The binder studied here, a nanobody, covers a surface made mostly of loops, with a few strand residues, on an N-acetylmuramoyl-L-alanine amidase from a Gammaproteobacteria bacterium. The patch mixes small residues and accessible backbone with acidic side chains and arginines.

Target sequence, possibly one domain of the protein: MRLGEVRFALVHHDACADTGFHYRITASGKTEACASESERVGRAHCIEIALEGDFSGRPPDDPQLKGLRALLLTLKQRYPRIAIGGHRQVRGEKTTCPGRRFPLRELLDWSRSGLLAERDAALEADVERQYRPPN

Starting nanobody: QVQLVESGGGLVQAGGTLKLSCAASGSTSSIKYMAWYRQAPGKQRELVASINSNGFTSYADSVKGRFTISKDNAENTLYLRMNSLKPEDTAVYYCKALVLDEDDRYAYWGQGTQVTVSS

Here is the predicted structure of the unmutated complex.
């Protein structure tokens, strides 16, 4: 099943139950490819990224956050219009993923520190549109 | 629509080897991703290893070099070969399969198999 045009990078903890992953960032900050970027492993149009660990009680260590940012910069060069988000920001999905203590606001602020500021509304709209469950 | 049955768990001494199996049945042609998770008492479930339909694999740092995930597509069976087992590997091990349909995702879980590693 093909992913389609890449529009999103979504961040998860790796125990997230309802998706596969294109990339996994190990606890030490190494990036492992888990699928081709052309393959759908979860949501259409979405690169699914997992971080090893449980972030309900504590944040990721700095090496892991560095690894995540390096991957996201690489994805931004490959897909200049890619929007970055966390799983809990997907409207219609009730989850705390990637975890209450994951520094999602700080990650999004970093991602908007230049090239992505004009896309934050499009990020939310695109994720909501693509992944709203049918009733 | 997918049933998963794990087997191969048990009691083993530290340094030992076990091979877990997870037999998938039902609507298995749509399985895109399979994984082994484990949960020790009082801890959250953690991803141990995963494999996708194209053969990409991933491992938790704590098991890398000791565990090997594989899948037999003809038998729809997922394996985890665990070498050099440590007491810290003691947990219930769960098989997961992810099925993708048009806009939907479905995760199926086995009931788990106990692995106990004695010192």
């Amino acid at each position: 099943m093909r992913l389609g045009e890449v529009r999103f990078a979504l961040v998860h903890h790796d125990a997230c139950a309802d998706t596969g992953f294109h990339y996994r960032i190990t606890a030490s900050g190494k990036t492992e490819a888990c699928a081709s970027e052309s393959e759908r492993v979860g949501r259409a149009h979405c690169i699914e990224i997992a971080l090893e660990g449980d972030f309900s009680g504590r944040p990721p260590d700095d090496p892991q956050l560095k690894g995540l940012r390096a991957l996201l910069l690489t994805l931004k060069q490959r897909y200049p219009r890619i929007a970055i988000g966390g799983h809990r920001q997907v409207r219609g999905e009730k989850t705390t993923c990637p975890g209450r203590r994951f520094p999602l606001r700080e990650l999004l602020d970093w991602s908007r520190s230049g090239l992505l500021a004009e896309r934050d509304a499009a990020l939310e709209a695109d994720v909501e549109r693509q992944y709203r469950p049918p009733n | 629509q997918v049933q998963l049955v794990e087997s191969g768990g048990g009691l083993v001494q530290a340094g030992g080897t076990l091979k877990l199996s997870c037999a998938a049945s039902g609507s298995t042609s749509s399985i895109k991703y399979m994984a082994w998770y484990r949960q020790a008492p009082g801890k959250q479930r953690e991803l141990v290893a995963s494999i996708n339909s194209n053969g990409f694999t991933s491992y938790a740092d704590s098991v890398k070099g000791r565990f090997t995930i594989s899948k037999d597509n003809a038998e729809n069976t997922l394996y985890l070969r665990m070498n050099s087992l440590k007491p810290e590997d003691t947990a219930v091990y769960y098989c997961k399969a992810l099925v993708l349909d048009e806009d939907d995702r479905y995760a199926y879980w086995g009931q788990g198999t106990q692995v106990t590693v004695s010192s």

Every structure and effect described here comes from computer modelling of the interface, not from measurement. Numbering is sequential along each chain and follows no antibody scheme. Each step makes one mutation in the working design, the best nanobody so far, and it is carried forward only where stated.

## Step 1: Tyr33

What does Y33Q do in the nanobody's CDR1?

Prediction: It is expected to enhance affinity greatly. Tyr33 rests against target Gly20, whereas Gln33 only grazes Thr19 and Gly20. Elsewhere, binder Tyr37 gains contact with target Ala17, and binder Arg105 with Thr19. Removing the bulky ring may let this target loop settle against the nanobody. Y33Q joins the working design.

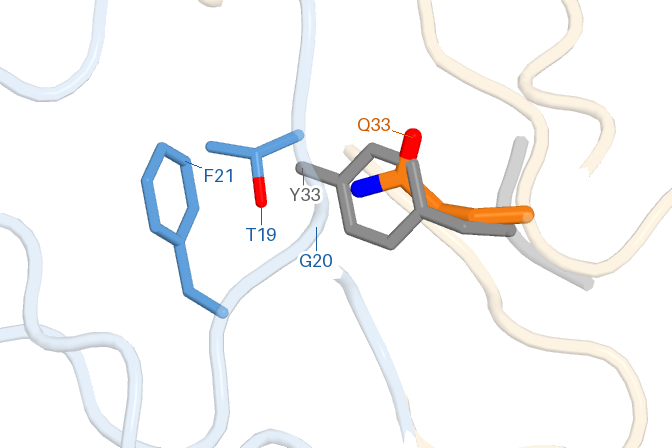
Y33Q near target Thr19, Gly20 and Phe21, with the old side chain gray, the new one orange and target residues blue. These views use one predicted model apiece and draw its polar contacts as dashes; the discussion ignores those that don't recur across predictions.

## Step 2: Leu98

How does L98V, in CDR3, fare?

Prediction: The calculation disfavors it. Leu98 lies against target Thr19, and Val98 touches both Thr19 and Gly20, but binder Tyr37 loses its contact with target Ala17. The shorter valine may fill this space less well, despite touching more of the loop.

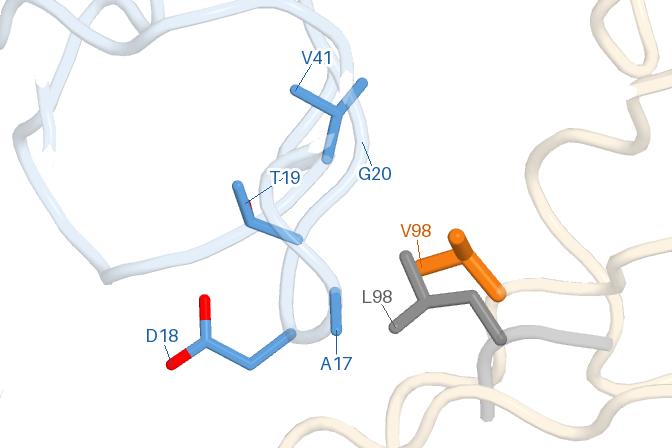
L98V beside the target stretch from Ala17 to Gly20 and Val41.

## Step 3: Asn54

What follows from N54Y in CDR2?

Prediction: Binding is predicted to weaken. Asn54 hydrogen-bonds to target Glu39, while Tyr54 simply leans on that residue. A large ring seems a poor substitute for a compact polar group here.

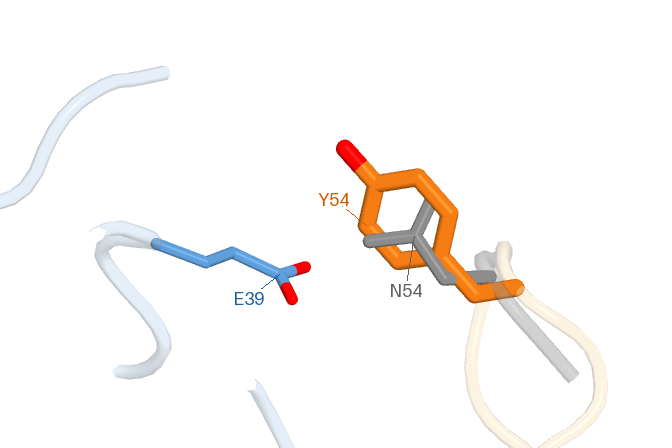
N54Y next to target Glu39.

## Step 4: Phe56

What is the effect of F56R in CDR2?

Prediction: It scores about level with the working design. Phe56 covers target Cys34 and Ala35, and Arg56 keeps only the Cys34 contact. Binder Lys32 gains a salt bridge to target Glu39 as binder Asn54 loses its hydrogen bond there, so gains and losses may cancel. Phe56 stays.

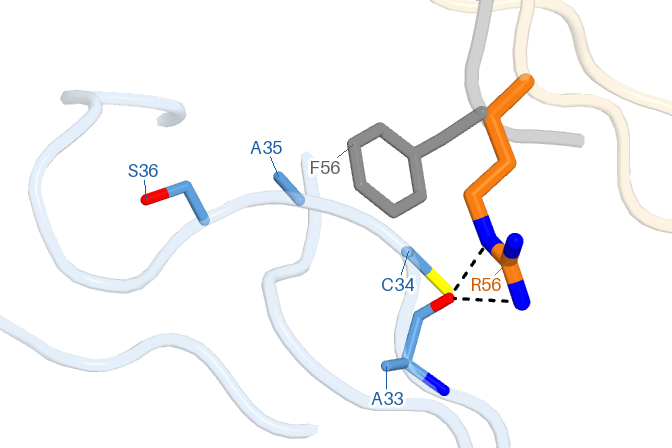
F56R alongside target Ala33, Cys34, Ala35 and Ser36.

## Step 5: Leu98

How does L98I compare in CDR3?

Prediction: Expected affinity is essentially unchanged. Isoleucine sits against target Thr19 just as leucine does. Having the same size and nonpolar character, it plausibly fills the space that valine could not. Leu98 is retained.

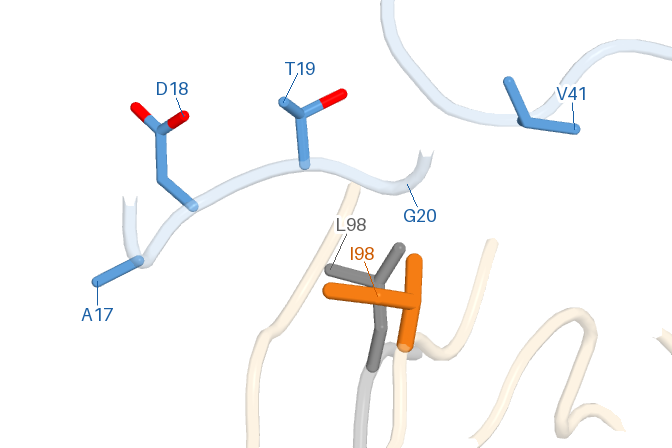
L98I with target Ala17, Asp18, Thr19, Gly20 and Val41.

## Step 6: Arg105

What happens with R105N in CDR3?

Prediction: It comes out far behind. Arg105 forms salt bridges with target Asp18 and Glu93, hydrogen-bonds to the Asp18 backbone and lies along Thr19, Gly42 and Arg43. Asn105 keeps the backbone bond and the Gly42 contact and adds a hydrogen bond to target Arg40, but the salt bridges disappear. Charge pairing with these acids appears to outweigh any repulsion from nearby target Arg43.

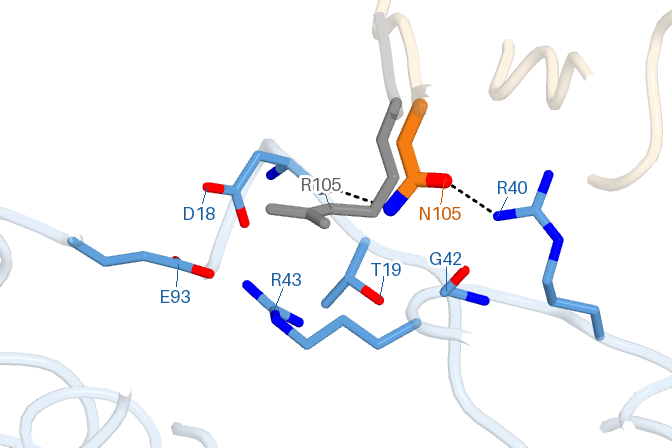
R105N among target Asp18, Thr19, Arg40, Gly42, Arg43 and Glu93.

## Step 7: Gln33

What does Q33T change in CDR1?

Prediction: The calculation has no real preference. Gln33 only brushes target Thr19 and Gly20, and Thr33 makes no lasting contact, while neighboring binder Lys32 gains a salt bridge to target Glu39. This suggests that the benefit in step 1 came more from removing tyrosine than from adding glutamine. Gln33 stays.

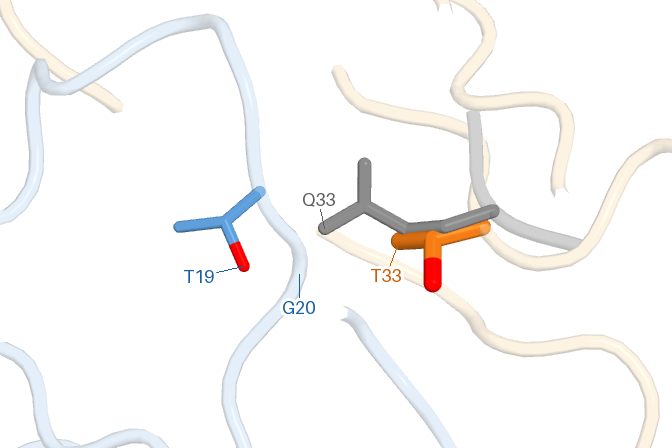
Q33T near target Thr19 and Gly20.

## Step 8: Glu102

How does E102S play out in CDR3?

Prediction: Binding is predicted to stay much the same. Glu102 has only marginal contact with target Met1 and Arg40, and Ser102 hydrogen-bonds to Arg40 through its own backbone. Such a bond needs no particular side chain, and the acidic group seems to contribute little. Glu102 is kept.

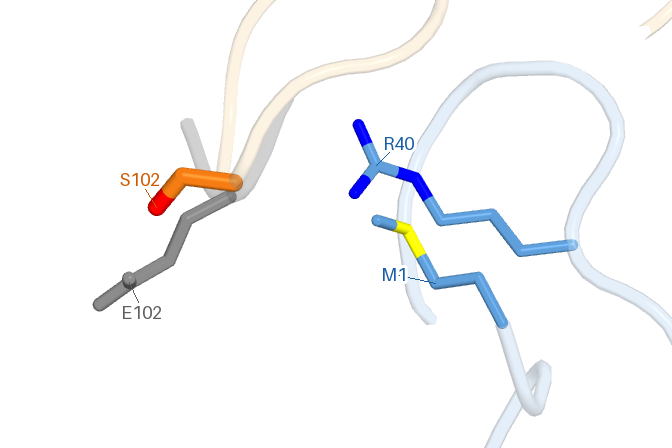
E102S beside target Met1 and Arg40.

## Step 9: Ser53

What comes of S53F in CDR2?

Prediction: It is favored by the calculation. Ser53 hardly reaches target Glu39, whereas Phe53 lies against it, perhaps using the nonpolar stem of the glutamate. Binder Asn54 switches its hydrogen bond from Glu39 to the target Cys34 backbone. In the framework, Tyr37 gains a hydrogen bond to the target Ala15 backbone and Leu47 gains contact with Ala15. Binder Phe56 loses target Ala35 and Ser58 loses its bond to Glu32, but the new fit seems to repay this. S53F joins the working design.

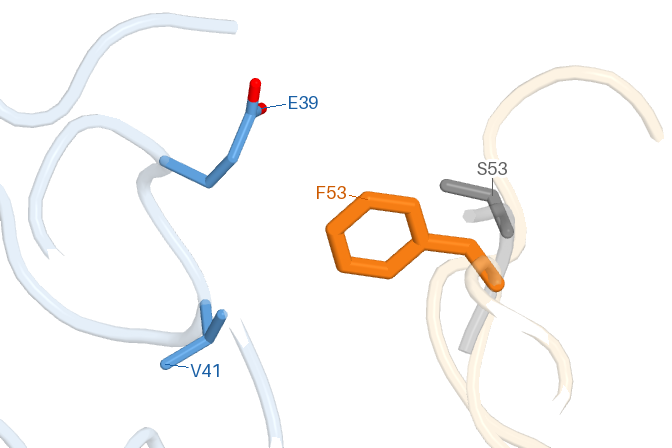
S53F with target Glu39 and Val41.

## Step 10: Phe56

How does F56Y fare in CDR2?

Prediction: It scores below the working design. Phe56 now touches target Glu32 and Cys34, but Tyr56 touches only Cys34. The added hydroxyl finds no hydrogen-bond partner on the target and may displace the ring from Glu32.

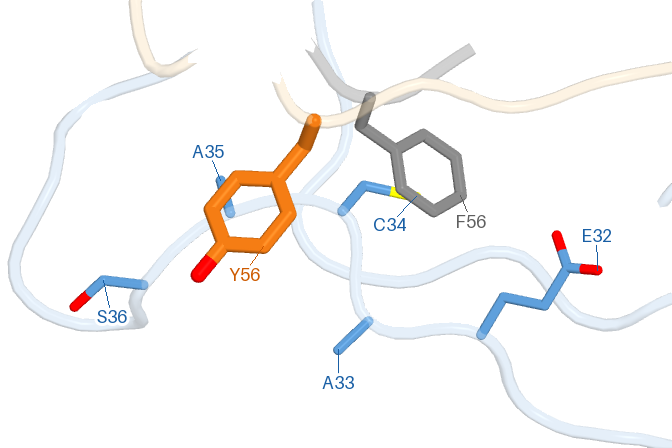
F56Y along the target stretch from Glu32 to Ser36.

## Step 11: Arg105

What is the effect of R105Y in CDR3?

Prediction: It is expected to reduce affinity sharply. The modelled complex is too uncertain to assign contacts to Tyr105. A neutral ring cannot reproduce arginine's salt bridges to target Asp18 and Glu93, so the result, like that for asparagine, points to a need for positive charge.

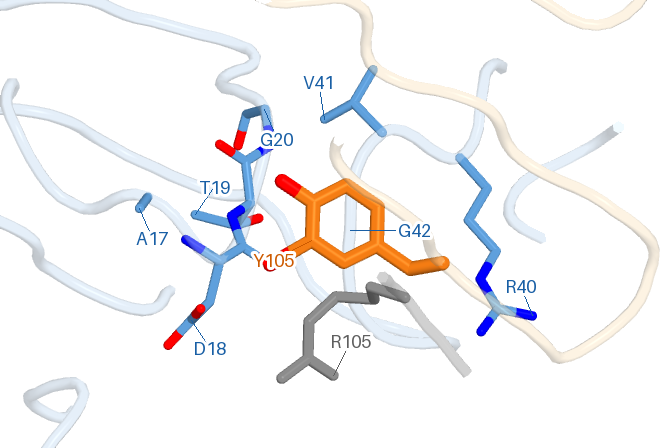
R105Y near the target stretches Ala17 to Gly20 and Arg40 to Gly42.

## Step 12: Asn52

What follows from N52S in CDR2?

Prediction: The calculation strongly disfavors it. Both asparagine and serine hydrogen-bond to the target Cys34 backbone, so that bond alone does not explain the result. However, binder Phe53 loses target Glu39, and Tyr37 and Leu47 lose their hold on target Ala15. The shorter serine may make the same bond only by shifting the nanobody.

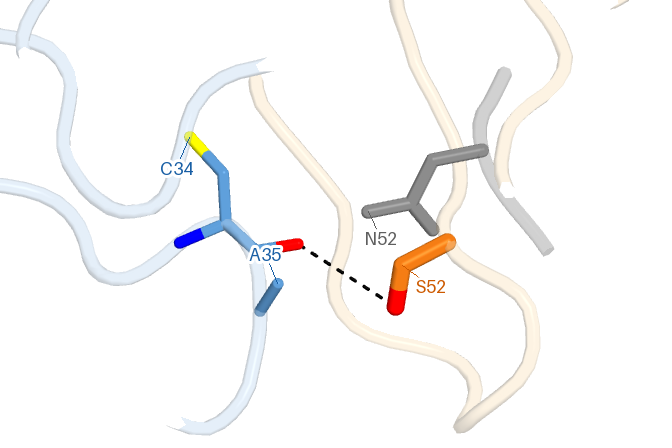
N52S next to target Cys34 and Ala35.

## Step 13: Leu100

How does L100I compare in CDR3?

Prediction: It comes out behind. Leu100 contacts target Met1, Arg40 and Val41, while Ile100 exchanges Met1 for Gly42. Binder Asp104 also loses its backbone hydrogen bond to Arg40. Branching closer to the main chain may disturb the way CDR3 wraps around this arginine.

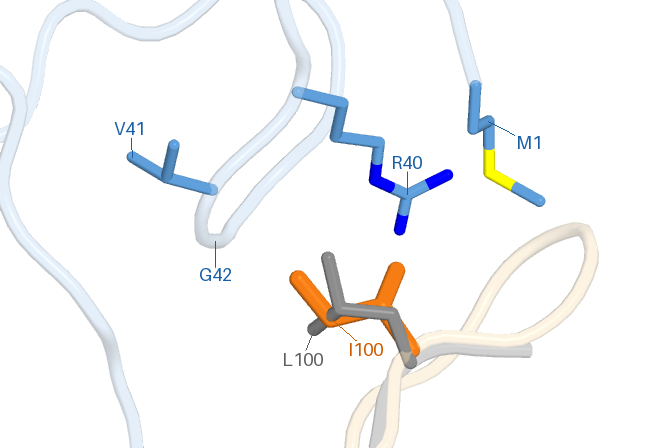
L100I with target Met1, Arg40, Val41 and Gly42.

## Step 14: Asn54

What does N54K do in CDR2?

Prediction: It is predicted to weaken binding. Lys54 forms a salt bridge with target Glu39 but gives up asparagine's hydrogen bond to the Cys34 backbone. Binder Tyr37 and Leu47 also lose their links to target Ala15. As with tyrosine, a larger residue reaches Glu39 yet seems to fit less well than the compact amide.

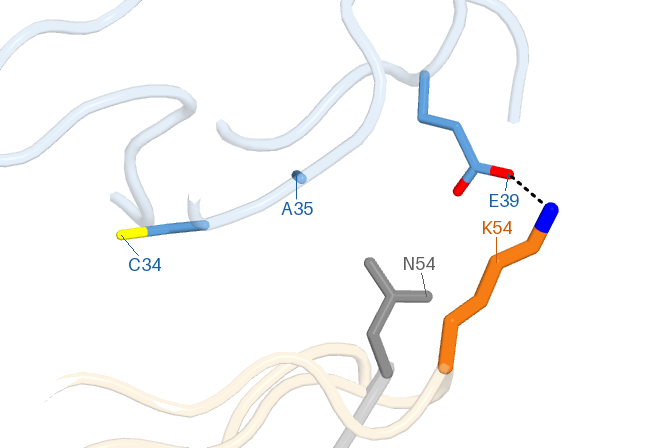
N54K beside target Cys34, Ala35 and Glu39.

## Step 15: Leu98

What happens with L98H in CDR3?

Prediction: It scores far below the working design. Leu98 now rests on target Asp18 and Thr19. His98 touches Thr19 and Gly20 and hydrogen-bonds to the Val41 backbone, but the links from binder Tyr37 and Leu47 to target Ala15, and from Asn54 to Cys34, are lost. A rigid polar ring probably fits badly where leucine and isoleucine are accommodated.

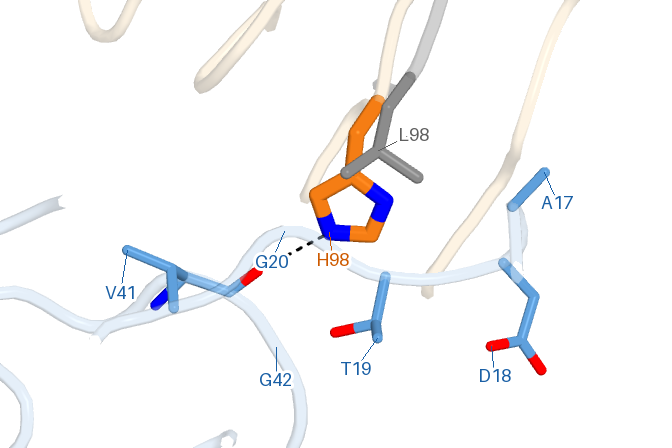
L98H among target Ala17 to Gly20, Val41 and Gly42.

## Step 16: Phe56

What comes of F56N in CDR2?

Prediction: Affinity is expected to fall. Asn56 touches target Cys34 and hydrogen-bonds to its backbone, but lacks phenylalanine's contact with Glu32. Binder Asn54 loses its own bond to Cys34, and the Ala15 links of Tyr37 and Leu47 go too. The new hydrogen bond apparently does not offset these losses.

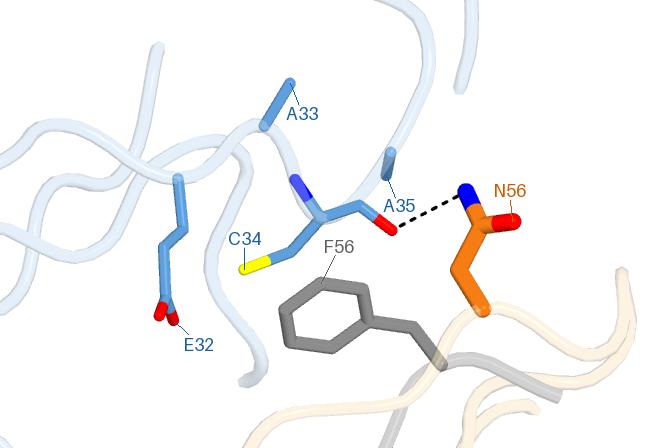
N56 replacing Phe56 (F56N) along target Glu32, Ala33, Cys34 and Ala35.

## Step 17: Asn52

How does N52V play out in CDR2?

Prediction: It falls far behind in the calculation. Val52 touches target Ala35, but its side chain cannot make asparagine's hydrogen bond to the Cys34 backbone. Binder Tyr37 and Leu47 again lose their hold on target Ala15, and Tyr37 also leaves Ala17. Together with serine, this suggests that both the reach and the polarity of asparagine matter.

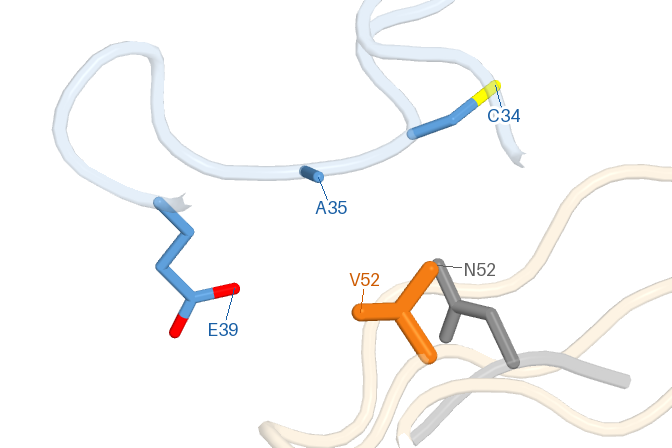
N52V near target Cys34, Ala35 and Glu39.

## What the target wants

The best design overall carries Y33Q/S53F. It is predicted to bind far better than the starting nanobody, with moderate confidence in the modelled interface.

Final nanobody: QVQLVESGGGLVQAGGTLKLSCAASGSTSSIKQMAWYRQAPGKQRELVASINFNGFTSYADSVKGRFTISKDNAENTLYLRMNSLKPEDTAVYYCKALVLDEDDRYAYWGQGTQVTVSS

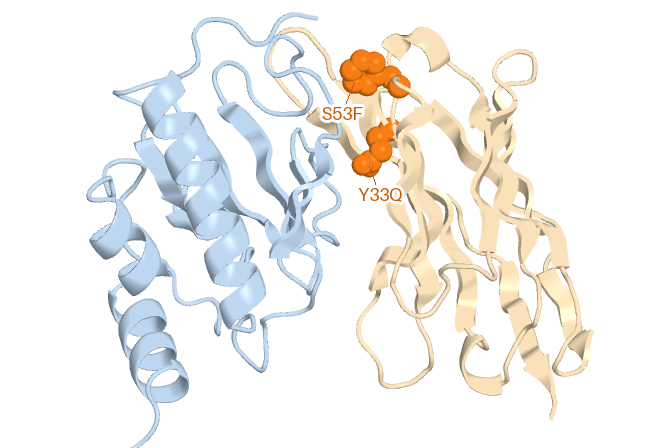
The whole final complex, with the target pale blue, the binder pale orange and the side chains that differ from the start as orange spheres.

In CDR3, the predictions favor arginine at 105, paired with target Asp18 and Glu93. They favor a leucine-sized aliphatic residue at 98 against target Thr19, and leucine at 100 against Met1, Arg40 and Val41. The backbone of binder residues 101, 102 and 104 hydrogen-bonds to target Arg40, and the side chain at 102 appears to matter little.

In CDR2, they favor asparagines at 52 and 54, both bonded to the target Cys34 backbone, and phenylalanine at 53 against Glu39. Phenylalanine also suits 56, although arginine matched it before S53F was added. In CDR1, position 33 does best with a modest polar residue that leaves room for target Thr19 and Gly20. Binder Tyr37, Leu47, Lys96 and Trp109 hold the target stretch from Asp14 to Ala17, but were not mutated.

The calculations argue against tyrosine at 33, a neutral residue at 105, serine or valine at 52, large residues at 54, tyrosine or asparagine at 56, valine or histidine at 98, and isoleucine at 100. On this surface, a new hydrogen bond or salt bridge is not expected to help if it unsettles the surrounding fit.